User: The target is a glyoxalase-like domain-containing protein from Streptosporangiales.

Target sequence: MIDCVGHPHSLALFWSEALGRPIQGAAEGCFIDLHEGESGLSLFFQKSSAPQQTKGRLHLHLNPVEGTLAGEVERLARLGATVVSSHARGSDLGWVVLADPEGNEFCVDSSDAEVSAFQDRYLSEG

Starting binder: QRYRINAFFYGDTPSKFDVDDLSFDEFLSLAIKALKQFDFDEDEAVVEHDGITVYLHREGDSYDVFIASNNGYPITLPFSKEFLRRLLERA

Co-folded model of the target and the binder:
Amino acid sequence: MIDCVGHPHSLALFWSEALGRPIQGAAEGCFIDLHEGESGLSLFFQKSSAPQQTKGRLHLHLNPVEGTLAGEVERLARLGATVVSSHARGSDLGWVVLADPEGNEFCVDSSDAEVSAFQDRYLSEG
Amino acid sequence: QRYRINAFFYGDTPSKFDVDDLSFDEFLSLAIKALKQFDFDEDEAVVEHDGITVYLHREGDSYDVFIASNNGYPITLPFSKEFLRRLLERA
């Protein structure tokens, strides 16, 4: 559950565009499914008058299937995300911590292609 | 689908070790320590080391490697079985 300070649909629109997944639900609450199929989590977006401090922290990890970490970070920034920290130094792999437009933090990791290329180089040098 | 997506929920209790402060080399070192206790014939395993949880989950011919603590964000990378074995050999 994501409590929104602004309009819930605006934050849902960011996540819909970021994940490439449709916004669903009724007028009083919208959501985005995070996984295909019957099981899995959904992001629910609702306006909160007083965000609870006792809620557990939700943190999403996004592993790009295609492209690059740098490319996805740039795209997400254009959609309204902010880079919080970067952990991709001195290596071919890493991750970046970002915040959505309301400051909820999430990570993007190296893409599947980048991990595969790193592994191929590592194995060929051995 | 653009991303493989994993969701994690954290409490407010801090741990001794902050995963978000790891360099990539430190990440690999922790993964190696956990892998020394892992049986590659299994589909998944949970290994705890120094207050860090390393979770391995088989996805076809590779493993998603998660490293997590109570006050950091887990790191996930899909490493092949062959890569992990070679990493162990060089450690």

All structures and binding effects here are computed predictions, untested by experiment.

The first candidate changes binder phenylalanine 79 to methionine, at a strand position resting against target Leu93, Val115 and Gln119. What happens?

Advisor: Predicted binding is unchanged. Methionine only grazes target Gln119, so the ring's contacts seem dispensable. The starting design remains the parent, the design that each candidate builds on until one improves on it.

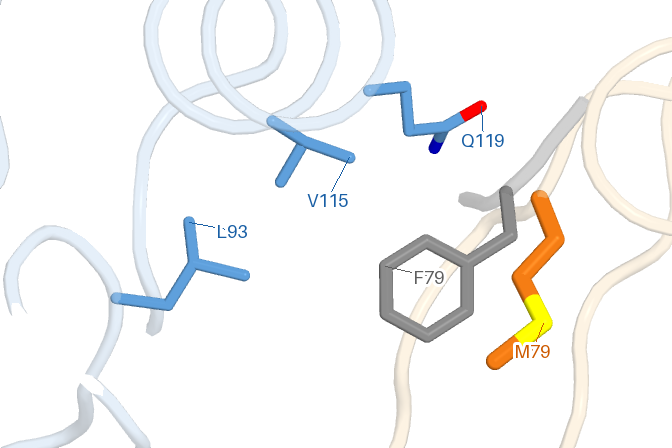
Binder phenylalanine 79 (gray) to methionine (orange), with target Leu93, Val115 and Gln119 in blue. The close-ups each come from a single predicted structure, whose polar contacts are dashed; only those that persist from model to model count as bonds in the text.

User: Binder Arg4 pairs its strand backbone with target Asn63 and forms a salt bridge to Asp112. What about arginine 4 to histidine?

Advisor: The calculation has no preference. Histidine keeps the backbone pairing, touches target Val65 and hydrogen bonds to Asp112, which may substitute for the salt bridge.

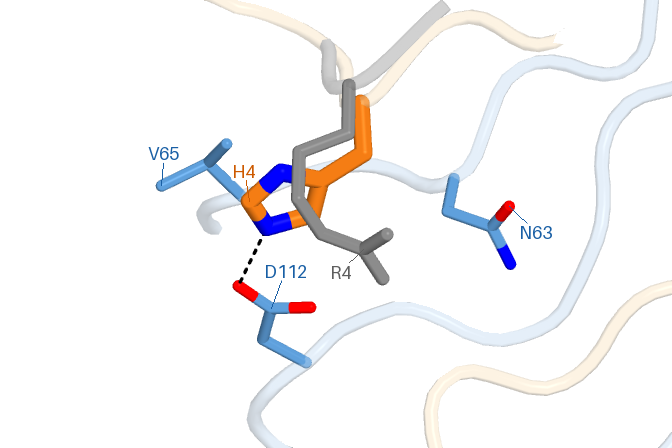
Arginine 4 to histidine, beside target Asn63, Val65 and Asp112.

User: Next come phenylalanine 79 to leucine and phenylalanine 83 to tyrosine. Both rings meet a target helix, the first at Val115 and Gln119, the second at Phe118, Gln119 and Tyr122.

Advisor: This pair is predicted to be neutral. Leucine makes only glancing contact, while tyrosine keeps the same partners, probably because the aromatic ring is preserved.

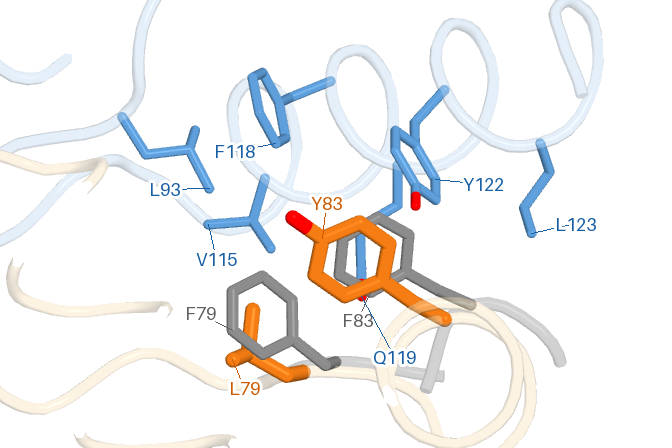
Phenylalanine 79 to leucine and phenylalanine 83 to tyrosine, near target Val115, Phe118, Gln119 and Tyr122.

User: How about tyrosine 10 to leucine with isoleucine 75 to glutamine? The loop tyrosine touches target His59 and bonds to the Arg57 backbone; the strand isoleucine lies against target Trp95.

Advisor: Modeled binding stays level. Leucine retains the backbone bond, which needs no particular side chain. Glutamine keeps target Trp95 and hydrogen bonds to Arg89, perhaps offsetting packing lost along the target helix.

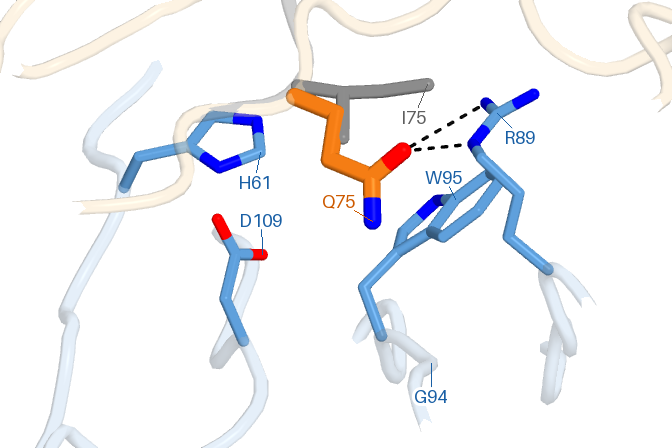
Isoleucine 75 to glutamine, near target Arg89 and Trp95.

User: In the binder's helices, Phe24 contacts target Leu93 and Phe118, and Glu82 contacts target Leu123. What of phenylalanine 24 to asparagine with glutamate 82 to aspartate?

Advisor: No real change is expected. Asparagine keeps only target Phe118, and aspartate has no lasting contact. Binder Phe17 and Asp20 now reach target His87, which may compensate.

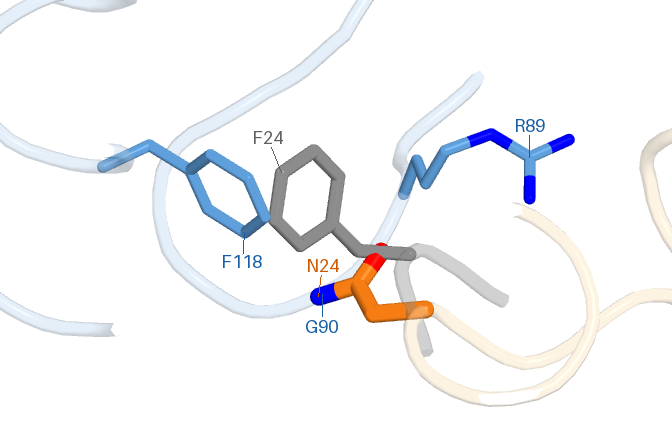
Phenylalanine 24 to asparagine, with the old binder overlaid on the new pose, near target Arg89, Gly90 and Phe118.

User: And glutamine 1 to threonine with tyrosine 10 to aspartate? These loop residues touch target Glu36 and His59, respectively.

Advisor: The prediction is about the same, so the starting design is still the parent. Threonine hydrogen bonds to target Glu36. Aspartate gives up target His59 but keeps the Arg57 backbone bond, apparently enough here.

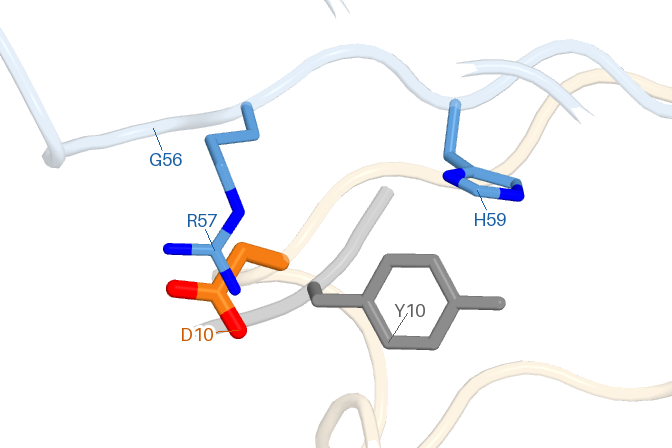
Tyrosine 10 to aspartate, beside target Gly56, Arg57 and His59.

User: Consider two strand mutations, phenylalanine 9 to glutamate and proline 78 to arginine. The phenylalanine sits against target Leu41 and Leu58, the proline against Val115.

Advisor: Predicted binding is improved, and both mutations enter the parent. Glutamate just brushes target Arg57 and Leu58, and arginine brushes Val115 and Gln119. Binder Leu22 gains target Trp95, while binder Ile5 loses target Leu19. These contacts do not explain the gain, and neither mutation can take sole credit.

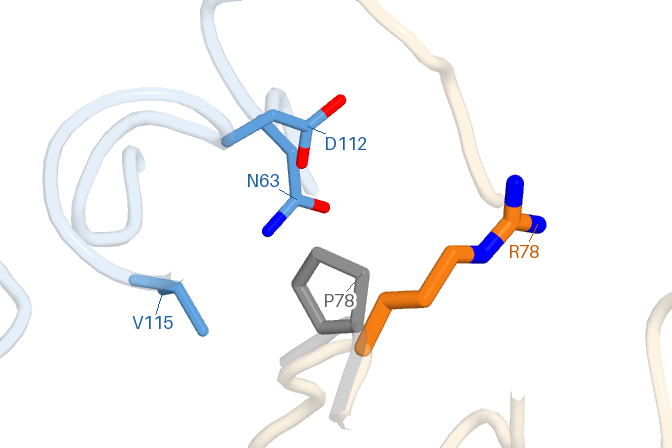
Proline 78 to arginine, near target Asn63, Asp112 and Val115.

User: What about aspartate 20 to glutamate with leucine 77 to tyrosine? The aspartate's loop backbone bonds to target His87, and the strand leucine touches target Leu93.

Advisor: The calculation finds little difference, and neither is kept. Glutamate meets target Trp95 as binder Leu22 leaves it, and tyrosine adds target Val115. This looks like an even exchange of contacts.

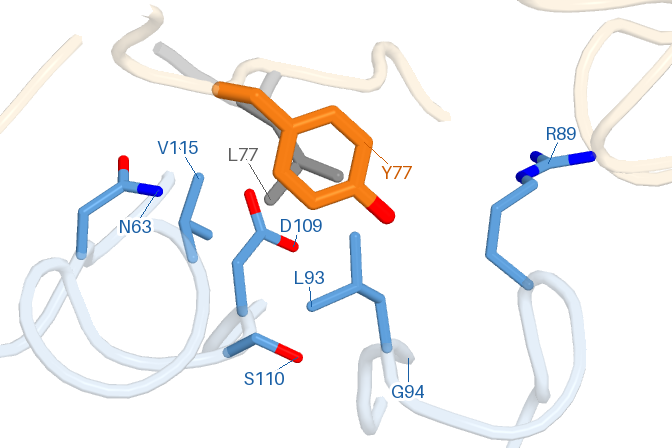
Leucine 77 to tyrosine, near target Leu93 and Val115.

User: In the binder's first helix, Phe27 leans on target Trp95. What does phenylalanine 27 to tyrosine do alone?

Advisor: It is expected to help greatly, and this candidate becomes the parent. The ring still meets target Trp95. Elsewhere, binder Leu28 gains target Phe118, binder Ile75 gains target Gly94, and binder Tyr10 hydrogen bonds to target His61. The added hydroxyl has no evident target partner, so it may act by shifting how the helix settles.

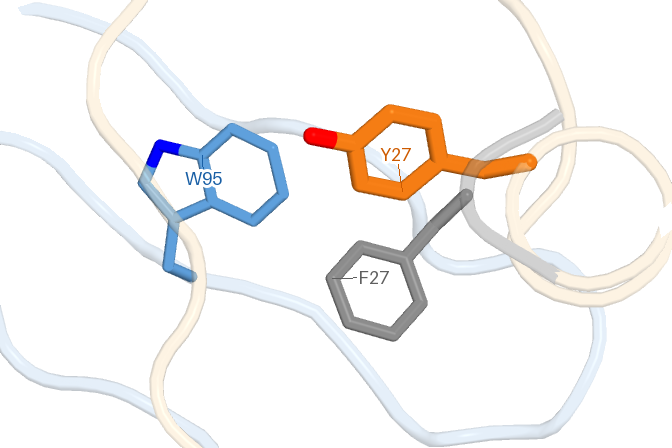
Phenylalanine 27 to tyrosine, beside target Trp95.

User: Next are alanine 7 to valine and phenylalanine 24 to tyrosine. The strand alanine touches target Leu58; the phenylalanine spans target Leu93 and Phe118.

Advisor: The pair is strongly disfavored by the calculation and is dropped. Valine adds target Leu41 and Leu60, while tyrosine trades target Phe118 for Gly94. The parent's new contacts from binder Tyr10 and Ile75 disappear. Crowding by the branched valine or repositioning of the ring could be responsible.

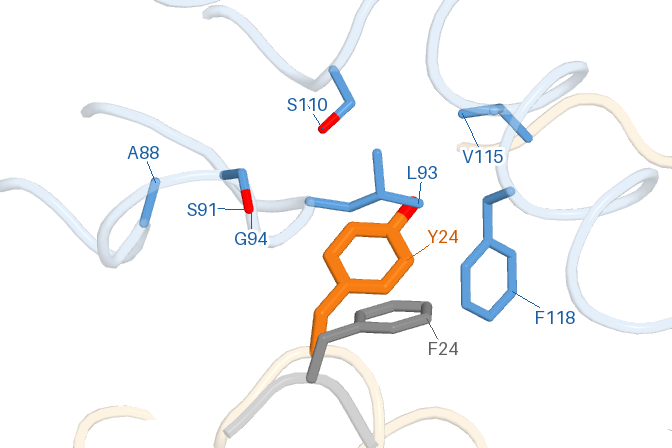
Phenylalanine 24 to tyrosine, near target Leu93, Gly94 and Phe118.

User: How does aspartate 12 to glutamine fare with phenylalanine 83 to tyrosine? The loop aspartate skims target Lys55, and the ring meets target Phe118, Gln119 and Tyr122.

Advisor: Predicted binding is reduced, so the parent stands. Glutamine finds no stable partner. Tyrosine keeps its neighbors, but binder Phe24 and Leu28 lose target Phe118, and binder Leu87 loses target Tyr122. Looser helix packing may be the cost, though this tyrosine is tolerated in the earlier pairing and cannot simply be blamed.

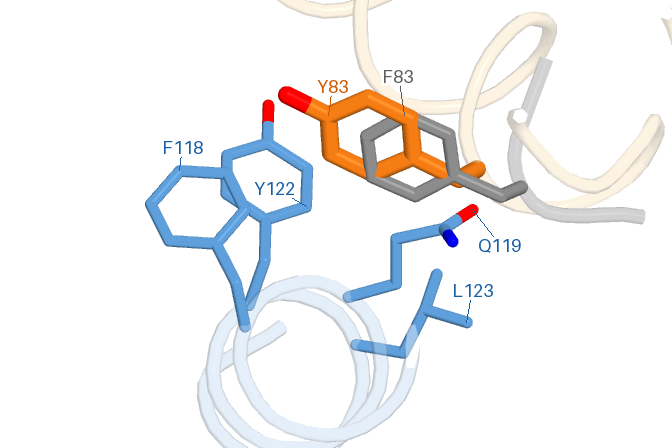
Phenylalanine 83 to tyrosine, beside target Phe118, Gln119, Tyr122 and Leu123.

User: What about leucine 28 to isoleucine with phenylalanine 83 to methionine? Both helix residues touch target Phe118.

Advisor: These are expected to hurt considerably and are not kept. Isoleucine loses touch with the target, and methionine reaches only Gln119 and Leu123. Binder Tyr27 also leaves target Trp95, and binder Thr76 loses backbone hydrogen bonds, suggesting that the altered shapes unseat a wider area.

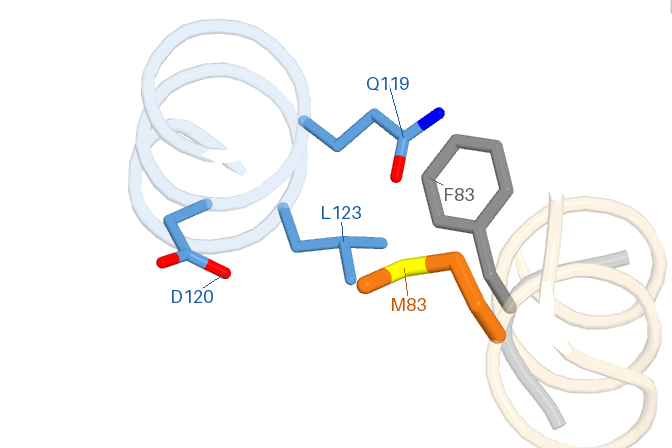
Phenylalanine 83 to methionine, with the old binder overlaid on the new pose, near target Gln119, Asp120 and Leu123.

User: And tyrosine 10 to glutamate with phenylalanine 24 to valine? The tyrosine engages target Arg57, His59 and His61, the phenylalanine Leu93 and Phe118.

Advisor: The calculation favors the parent. Glutamate loses the bond to target His61, although valine keeps both partners and adds target Ser91. Binder Thr76 also loses side-chain hydrogen bonds to target Asn63 and Asp109, so a thinner polar network is a plausible cause.

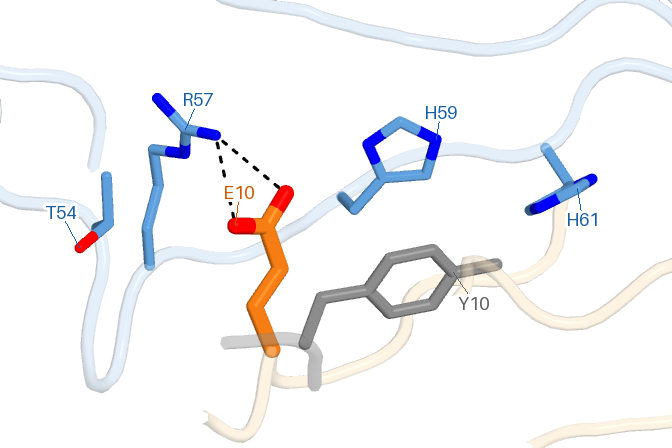
Tyrosine 10 to glutamate, near target Arg57, His59 and His61.

User: Now take histidine 57 to arginine and proline 74 to glycine, both in binder strands. The histidine has no persistent target contact; the proline rests on target His61 and bonds to it through the backbone.

Advisor: This candidate is favored by the calculation, and both mutations carry forward. Arginine stays off the interface, and glycine only skims target His61, Trp95 and Asp109. Binder Phe66 now reaches target His61, and binder Phe83 adds target Leu123. Removing the rigid proline may let neighbors settle closer, but its effect is not isolated.

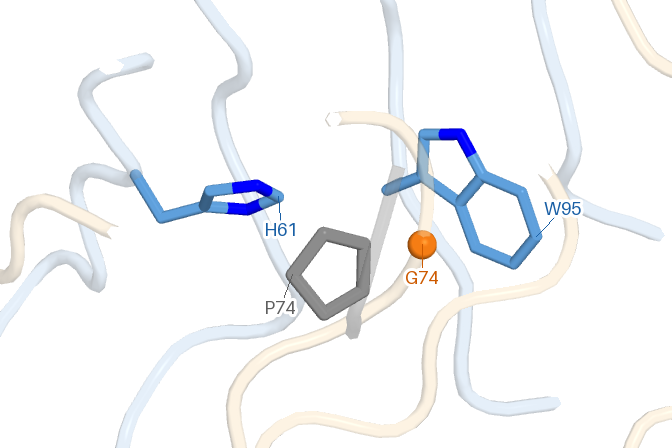
Proline 74 to glycine, beside target His61 and Trp95.

User: What of isoleucine 75 to glutamine with glutamate 89 to alanine? The isoleucine now nestles among target Leu93, Gly94, Trp95 and Asp109, while the helix glutamate has no steady target partner.

Advisor: Predicted binding falls, and the parent is retained. Glutamine bonds to the target Gly94 backbone but loses Asp109, and alanine stays clear of the target. Binder Phe24 loses its backbone bond to target Asp92. Glutamine is tolerated in an earlier candidate, so this site may prefer a nonpolar residue only once it is more enclosed.

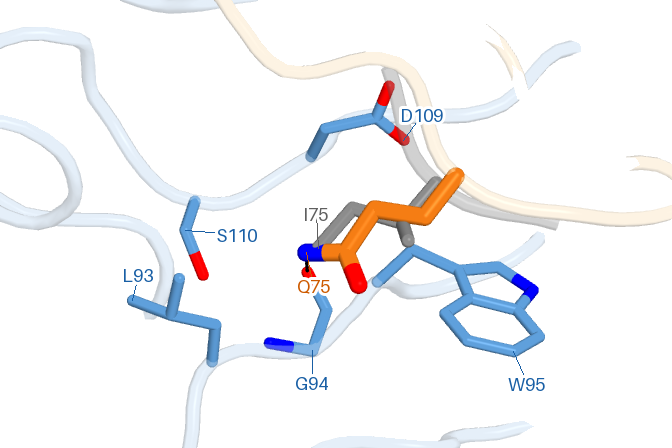
Isoleucine 75 to glutamine, among target Leu93, Gly94, Trp95 and Asp109.

User: Suppose isoleucine 75 to glutamine comes instead with isoleucine 5 to valine, at a strand position touching target Leu19, Leu34 and Leu62?

Advisor: Predicted binding is sharply reduced, and neither is adopted. The shorter valine loses target Leu19, while glutamine again bonds to target Gly94 but leaves Leu93. Binder Leu28 also loses target Phe118. The steeper drop suggests an added cost from valine, though the Leu19 contact also vanishes in an earlier, favored candidate.

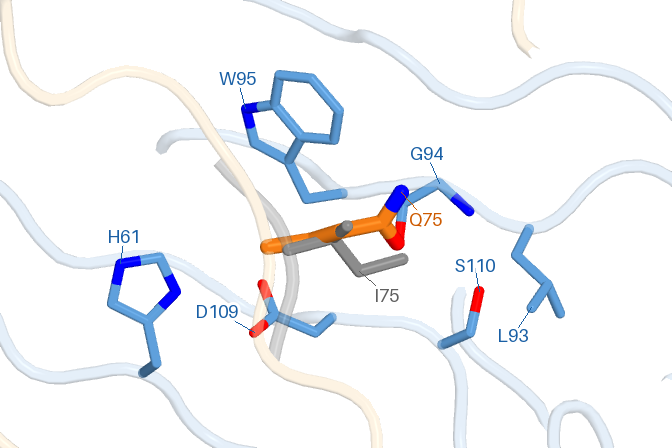
Isoleucine 75 to glutamine, near target His61, Leu93, Gly94, Trp95 and Asp109.

User: What about tyrosine 10 to leucine alone? The tyrosine lies against target Arg57 and His59, with its backbone bonded to Arg57.

Advisor: It is expected to make no appreciable difference, so the parent stays. Leucine keeps the backbone bond and the contact with target His59, suggesting that the ring is optional.

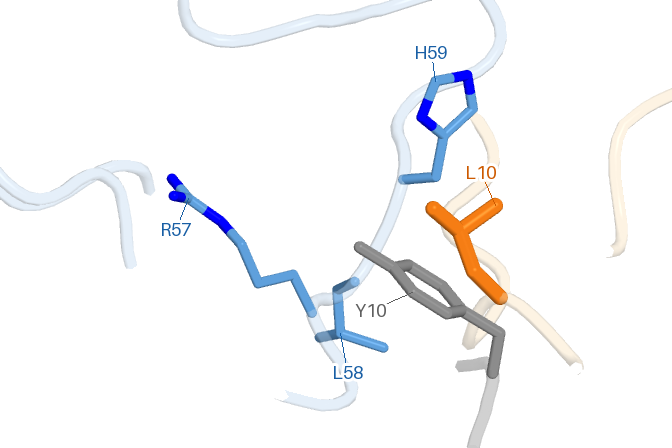
Tyrosine 10 to leucine, beside target Arg57, Leu58 and His59.

User: Which design comes out best overall?

Advisor: It combines phenylalanine 9 to glutamate, proline 78 to arginine, phenylalanine 27 to tyrosine, histidine 57 to arginine and proline 74 to glycine. Its predicted binding is far better than the starting design's, and its interface is modeled with confidence.

Final binder: QRYRINAFEYGDTPSKFDVDDLSFDEYLSLAIKALKQFDFDEDEAVVEHDGITVYLRREGDSYDVFIASNNGYGITLRFSKEFLRRLLERA

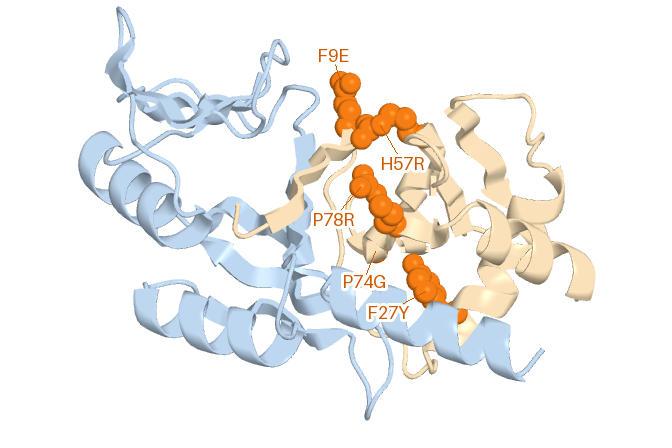
The final complex, with the target pale blue, the binder pale orange and side chains that differ from the start as orange spheres.

User: What does this target want from a binder?

Advisor: The predictions favor backbone pairing between binder residues 2 to 10 and target Arg57 through Val65. Along that stretch, binder Tyr3 and Ile5 cover target leucines with bulky side chains, and binder Arg2 forms a salt bridge to target Glu72. Binder position 4 accepts histidine and position 10 leucine, with the pairing intact.

Around target Trp95, the favored binder has tyrosine at 27, the one gain traced to a single mutation, and nonpolar isoleucine at 75, flanked by a small Gly74 and a hydrogen-bonding Thr76. Against the target helix bearing Phe118 and Tyr122, it presents large hydrophobic side chains at 24, 28, 83 and 87, while position 79 can do without its ring.

The calculations argue against shortening binder Ile5, enlarging Ala7, placing glutamine at an enclosed position 75, or reshaping Phe24, Leu28 and Phe83 in the improved designs. Each of those cautions comes from paired mutations, so the individual costs remain uncertain.